The target was large ribosomal subunit protein uL29 from a Planctomycetota bacterium.

Target sequence: MKITEIRALDDGDLQVQLEKLRRELFDLRVRAATESIDNPRAIREIRRTVARIITEQHQRSTQGSAS

Starting antibody Fv, with heavy (H:) and light (L:) chains each numbered sequentially: VH: EVQLQQSGTVLARPGASVKMSCEASGYTFTAYNIHWLKKRPGQGLEWIGTINPEDGTTSYNQRFKGKAKLTAVTSTSTAYMELSSLTNEDSAVYYCTRGPASSTTSFERSYWGQGTTLTVSS VL: DIQMTQTTSSLSASLGDRVTISCRASQDISGDLTWYQQKPDGTVKLLIYYASSLYSGVPSRFSGSGSGTDYSLTISNLEQEDVANYFCQQDRSTPATFGGGTKLEIK

A model of the two together, with the target as the first chain:
Amino acid sequence: MKITEIRALDDGDLQVQLEKLRRELFDLRVRAATESIDNPRAIREIRRTVARIITEQHQRSTQGSAS
Amino acid sequence: EVQLQQSGTVLARPGASVKMSCEASGYTFTAYNIHWLKKRPGQGLEWIGTINPEDGTTSYNQRFKGKAKLTAVTSTSTAYMELSSLTNEDSAVYYCTRGPASSTTSFERSYWGQGTTLTVSS
Amino acid sequence: DIQMTQTTSSLSASLGDRVTISCRASQDISGDLTWYQQKPDGTVKLLIYYASSLYSGVPSRFSGSGSGTDYSLTISNLEQEDVANYFCQQDRSTPATFGGGTKLEIK
Repeated sequence: MKITEIRALDDGDLQVQLEKLRRELFDLRVRAATESIDNPRAIREIRRTVARIITEQHQRSTQGSAS
Repeated sequence: EVQLQQSGTVLARPGASVKMSCEASGYTFTAYNIHWLKKRPGQGLEWIGTINPEDGTTSYNQRFKGKAKLTAVTSTSTAYMELSSLTNEDSAVYYCTRGPASSTTSFERSYWGQGTTLTVSS
Repeated sequence: DIQMTQTTSSLSASLGDRVTISCRASQDISGDLTWYQQKPDGTVKLLIYYASSLYSGVPSRFSGSGSGTDYSLTISNLEQEDVANYFCQQDRSTPATFGGGTKLEIK
């Protein structure tokens, strides 16, 4: 997911997306541990997107408190 | 403010095609997917398909493959659905809804259009 | 396809009451359940996502619970503005499918 797409989302939608990605990451890790199905590329891509969303949420928080 | 304005009521004959529109405003059009839903009386909503307006990528409910075609025009912030080979079973209210484009499988629909009524009669 | 069932089609309650609306899936959906509110004027709002997470701007008197196949929406301290149709949606398996809705009225 591109950073420009993340920056265009409303705060509520950022949180929805973050929770969705965290649940997908958990499911992938459970499958890797229990079914011997490993998808490290998908895991890495989800982690990257999660980090970008968290960074954007933090930037919005600091901009709102920087006044 | 976010709005999804759908095109007006359509009357059509069996075998025809119809193209209906969903004009978006109040947000970055390419940041959100557009989902299309069908509502017939006495039935729950049915998901038809989803389009990502940025790259035109679509996903369809298998029941509607060949029936529905989704497109989007970013310069006018408008999504379209074309229904072909119409039958009485296509008579319904059709909704467009908005969900985050960043989730490839997200169906959380934060905003909905008002609906377009299609009546197919011989 | 996963069938979503809301067995109660209508519900009547008093202001200030606590009401619970049920939704059942035909198979495990692992919490991939969304609740929507459709007001009498036709406008639809997202209330709850992932069974229990409150969408931004939704009052805290709304809560969701459940797992597996059985899910509930609870409205505490019922207010006049809560008159609406409430329906659930799963997105665990394609195609996304919806419950038939529960209409809430206030005496």

Every structure and every change in binding described here came from computation, not experiment.

Round 1 changed T to D at position H:105, and the variant came out behind in the prediction. The threonine, in CDR-H3, had made no steady contact with the target. The variant could not be docked reliably, so the contacts offered no explanation.

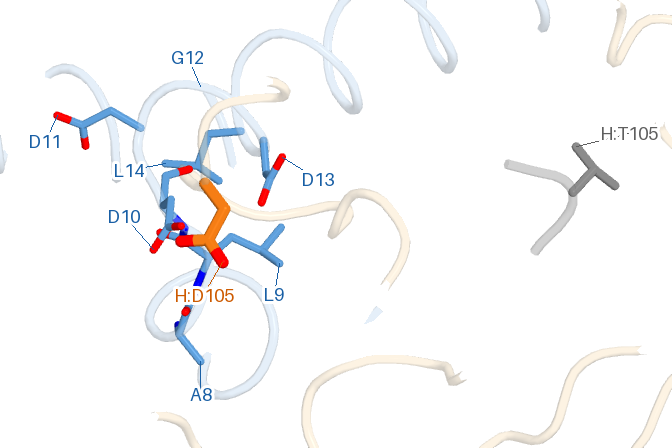
T to D at H:105, laid onto the earlier design's pose near target residues A8 to L14, with the old side chain gray, the new one orange and the target's residues blue. Here and below, any dashes link polar atoms that lie close in one sampled model; only those that persist from model to model count as bonds in the text.

Round 2 paired E to S at position H:54 with P to Y at position H:100, and predicted binding stayed about level. H:E54, in CDR-H2, had sat near the like charge of the target's E5, while H:P100, in CDR-H3, had rested on its D13. Serine might have eased that repulsion, but the variant's pose was uncertain, and the pair was dropped.

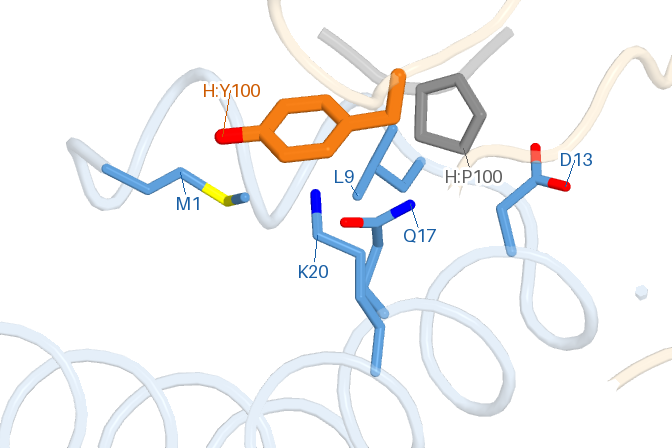
P to Y at H:100, with target residues L9, D13 and Q17.

In round 3, P to V at position H:100 and A to P at position L:96 together came out ahead in the prediction. Where proline had touched only the target's D13, valine also reached L9 and Q17. Position L:96, in CDR-L3, had no steady target contact before or after. A better hydrophobic fit at H:100 was plausible, though neither mutation was tested alone. Both entered the running best.

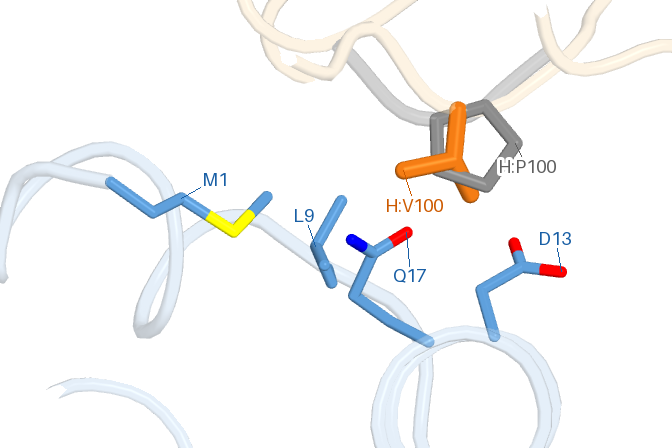
P to V at H:100, with target residues L9, D13 and Q17.

Round 4, E to I at position H:108, was predicted to boost binding greatly and was carried forward. Both side chains lay against the target's V16, but isoleucine probably suited that nonpolar neighbor better, and it removed a negative charge from an acidic neighborhood. H:V100 also traded the target's L9 for V16. In CDR-L1, L:D32 gained a salt bridge to the target's R23, and L:S30 a backbone hydrogen bond to it.

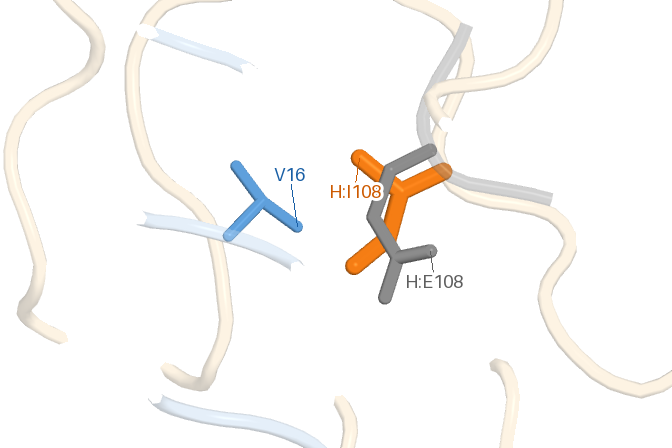
E to I at H:108, with the target's V16.

Round 5 combined Y to F at position H:32 with Y to H at position L:50, and fell far behind the running best in the prediction. H:Y32, in CDR-H1, had leaned on the target's L9 and D13 and hydrogen-bonded to D13 and the backbone of D10. L:Y50, in CDR-L2, had lain across its E19, K20 and R23. Phenylalanine lacks the hydroxyl and histidine offers a smaller ring, so either could have hurt. No dependable pose emerged.

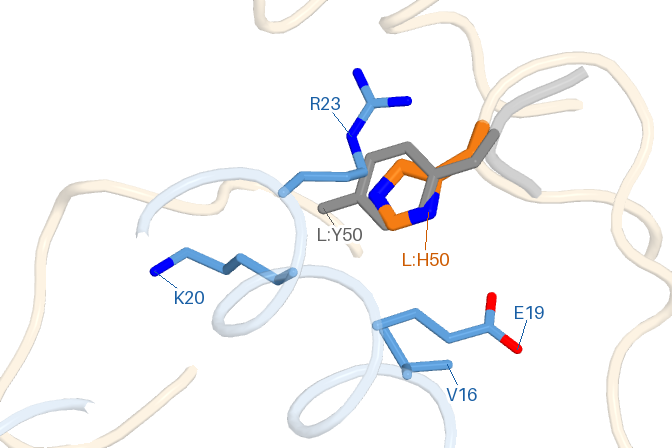
Y to H at L:50, with target residues E19, K20 and R23.

Round 6 tried V to L at position H:100, which left predicted binding essentially unchanged. Leucine kept valine's contact with the target's V16 but lost D13, while H:T104 picked up Q17. The site seemed to accept either aliphatic side chain, and valine stayed.

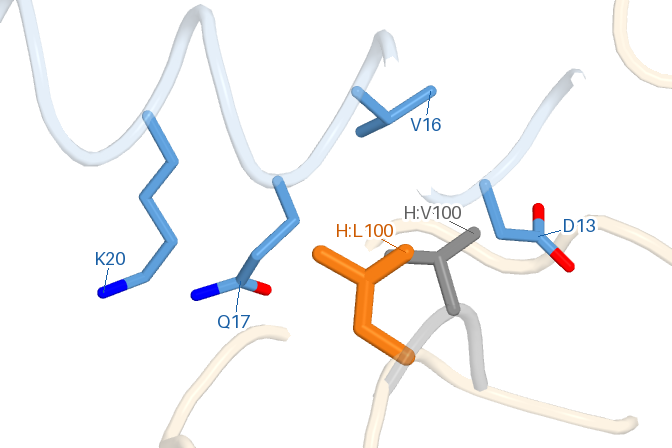
V to L at H:100, with target residues D13, V16 and Q17.

In round 7, Y to W at position L:50 was predicted to diminish binding sharply. Tryptophan covered the target's E19, K20 and R23 just as tyrosine had, and L:Y49 even gained a hydrogen bond to E19. The contacts did not explain the loss, though the larger ring may have fitted less comfortably.

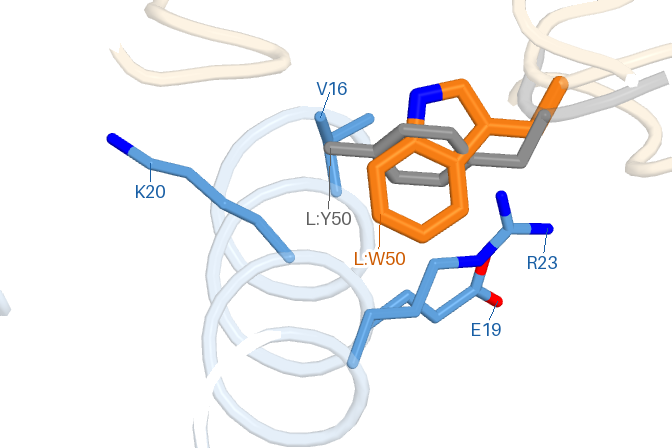
Y to W at L:50, with target residues E19, K20 and R23.

Round 8 brought S to V at position H:106 and S to A at position L:53, and the prediction was roughly a tie. Valine sat against the target's K20 as serine had, alanine gave up a faint contact with E19, and H:I108 slipped off V16. Neither serine's hydroxyl appeared essential, but the running best stood.

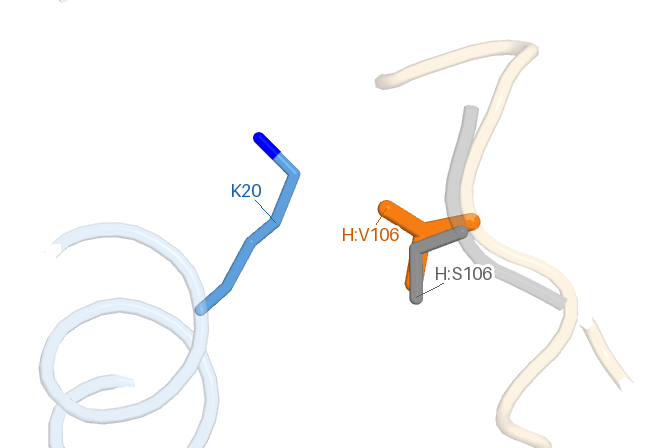
S to V at H:106, with the target's K20.

Round 9, D to I at position L:32 plus Y to K at position L:55, came out far behind in the prediction. Isoleucine could not replace the aspartate's salt bridge to the target's R23. Lysine removed a CDR-L2 ring that had rested on the target's G12 and V16 and hydrogen-bonded to D13. With both changed at once and the pose unresolved, the loss could not be apportioned.

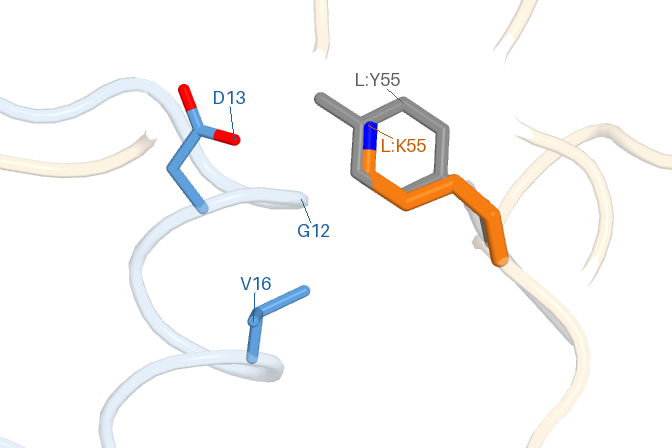
Y to K at L:55, with target residues G12, D13 and V16.

Round 10 changed I to Y at position H:108, a mutation predicted to diminish binding heavily. Tyrosine kept the contact with the target's V16 and added packing and a hydrogen bond to D13, but H:V100 shifted from V16 back to L9. The bulky ring may have crowded its neighbors. Alongside round 4, this suggested that the site preferred a compact, nonpolar side chain.

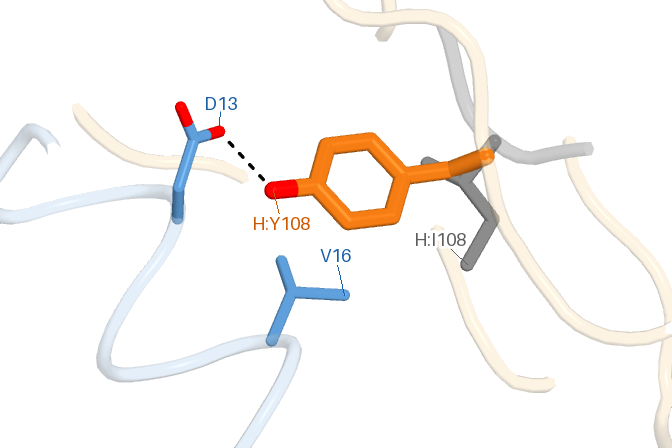
I to Y at H:108, with target residues D13 and V16.

In round 11, R to E at position H:98 landed far behind in the prediction. The arginine, at the base of CDR-H3, had formed salt bridges with the target's D10 and D13. Glutamate made no lasting contact, probably repelled by those acids, and H:Y32 lost its bond to the D10 backbone. New hydrogen bonds from H:S110 to D13 and H:Y111 to D10 evidently did not compensate.

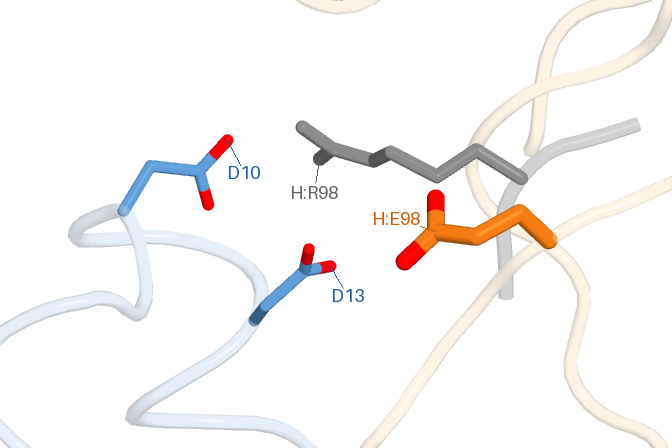
R to E at H:98, with target residues D10 and D13.

Round 12, G to A at position L:31, made little difference to predicted binding and was not kept. Both residues only grazed the target's R23, so the added methyl seemed to have little to do. Elsewhere, H:A31 met the target's A8 and H:I108 left V16.

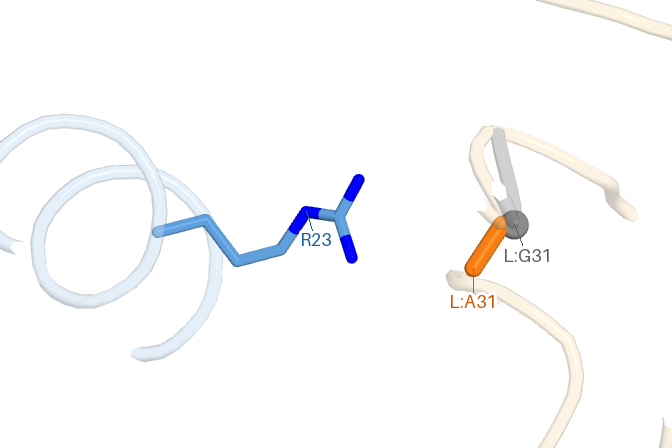
G to A at L:31, with the target's R23.

Round 13 joined Y to V at position H:32 with Y to P at position L:49, and was predicted to diminish binding. Valine merely brushed the target's L9, losing tyrosine's hydrogen bonds to D10 and D13. Proline, at a framework position, kept the target's V16 but not E19. H:T28 also lost A8, while H:S110 and H:Y111 bonded to D13 and D10. Either shortened side chain could have been responsible.

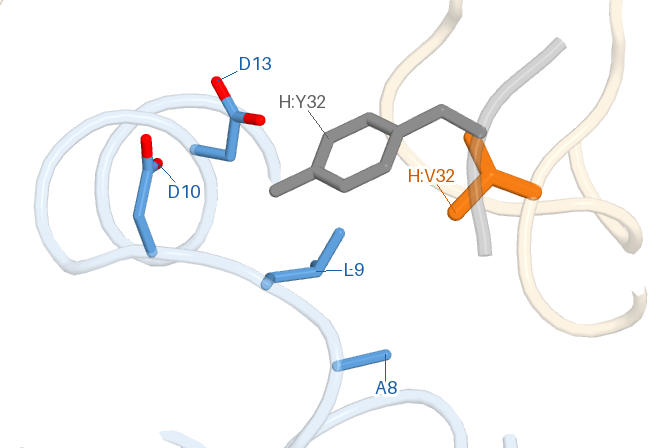
Y to V at H:32, with target residues A8, L9, D10 and D13.

In round 14, Y to G at position L:49 and Y to H at position L:50 put the variant far behind in the prediction. The adjacent tyrosines had together covered the target's V16, E19, K20 and R23. Glycine and histidine likely left much of that helix face bare, although the variant had no trustworthy pose to confirm it.

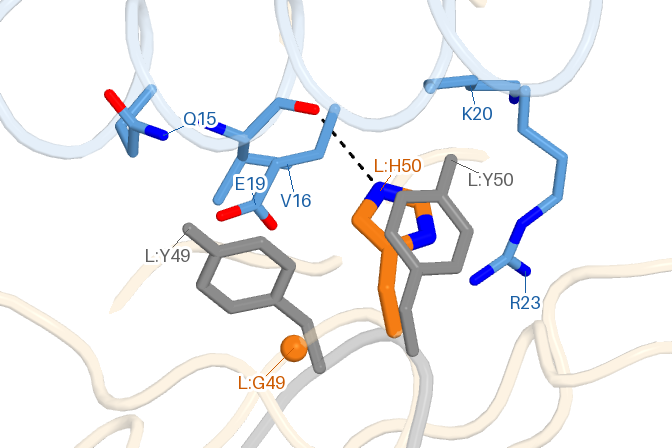
Y to G at L:49 and Y to H at L:50, with target residues V16, E19, K20 and R23.

Round 15 combined T to D at position H:105 with F to M at position H:107, and came out ahead in the prediction, becoming the running best. Threonine had only skimmed the target's K20, whereas aspartate formed a salt bridge with it, despite the like charge of E24 nearby. Neither residue at H:107 held a steady target contact. H:A31 gained the target's A8, and H:I108 lost V16. The same aspartate had come out behind in round 1, so any benefit probably depended on the methionine or the mutations kept in between.

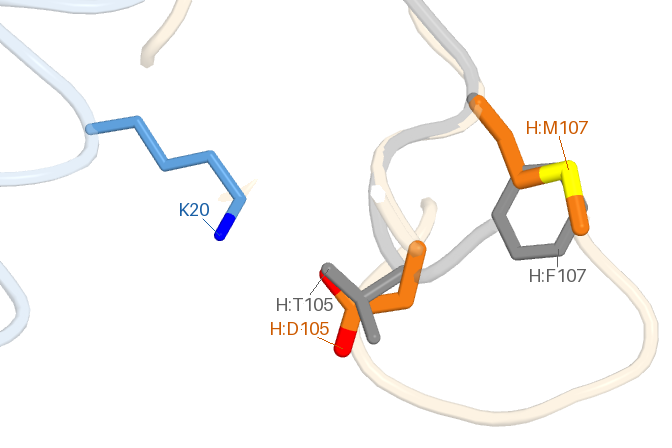
T to D at H:105 and F to M at H:107, with the target's K20.

That design was the overall best, carrying H:V100, H:D105, H:M107, H:I108 and L:P96. It came out far ahead of the start in the prediction, with a confidently modelled interface.

Final design: VH: EVQLQQSGTVLARPGASVKMSCEASGYTFTAYNIHWLKKRPGQGLEWIGTINPEDGTTSYNQRFKGKAKLTAVTSTSTAYMELSSLTNEDSAVYYCTRGVASSTDSMIRSYWGQGTTLTVSS VL: DIQMTQTTSSLSASLGDRVTISCRASQDISGDLTWYQQKPDGTVKLLIYYASSLYSGVPSRFSGSGSGTDYSLTISNLEQEDVANYFCQQDRSTPPTFGGGTKLEIK

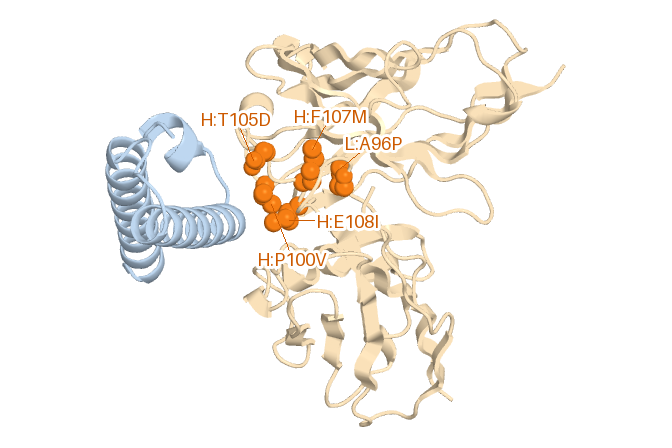
The whole final complex, with the target pale blue, the binder pale orange and side chains that differ from the start as orange spheres.

Against this target, the predictions favored a binder that matched the charges at both ends of a helical stretch and covered its nonpolar middle. The target's D10 and D13 called for a positive charge at H:98, supported by hydrogen-bonding tyrosines at H:32 and L:55. Around its V16, aliphatic side chains fared best: valine or leucine at H:100, and isoleucine at H:108, though that residue's direct contact came and went. Its E19, K20 and R23 suited tyrosine at L:50, flanked by L:Y49, with aspartates at L:32 and, in the right context, H:105 pairing with R23 and K20. Support for H:Y32, L:D32, L:Y49, L:Y55 and a favorable H:D105 came only from paired mutations.

The predictions disfavored an acid at H:98, glutamate or tyrosine at H:108, tryptophan at L:50, and combinations that stripped out the interface tyrosines. Extra hydrogen bonds were no guarantee of progress, since several variants gained them and still came out behind.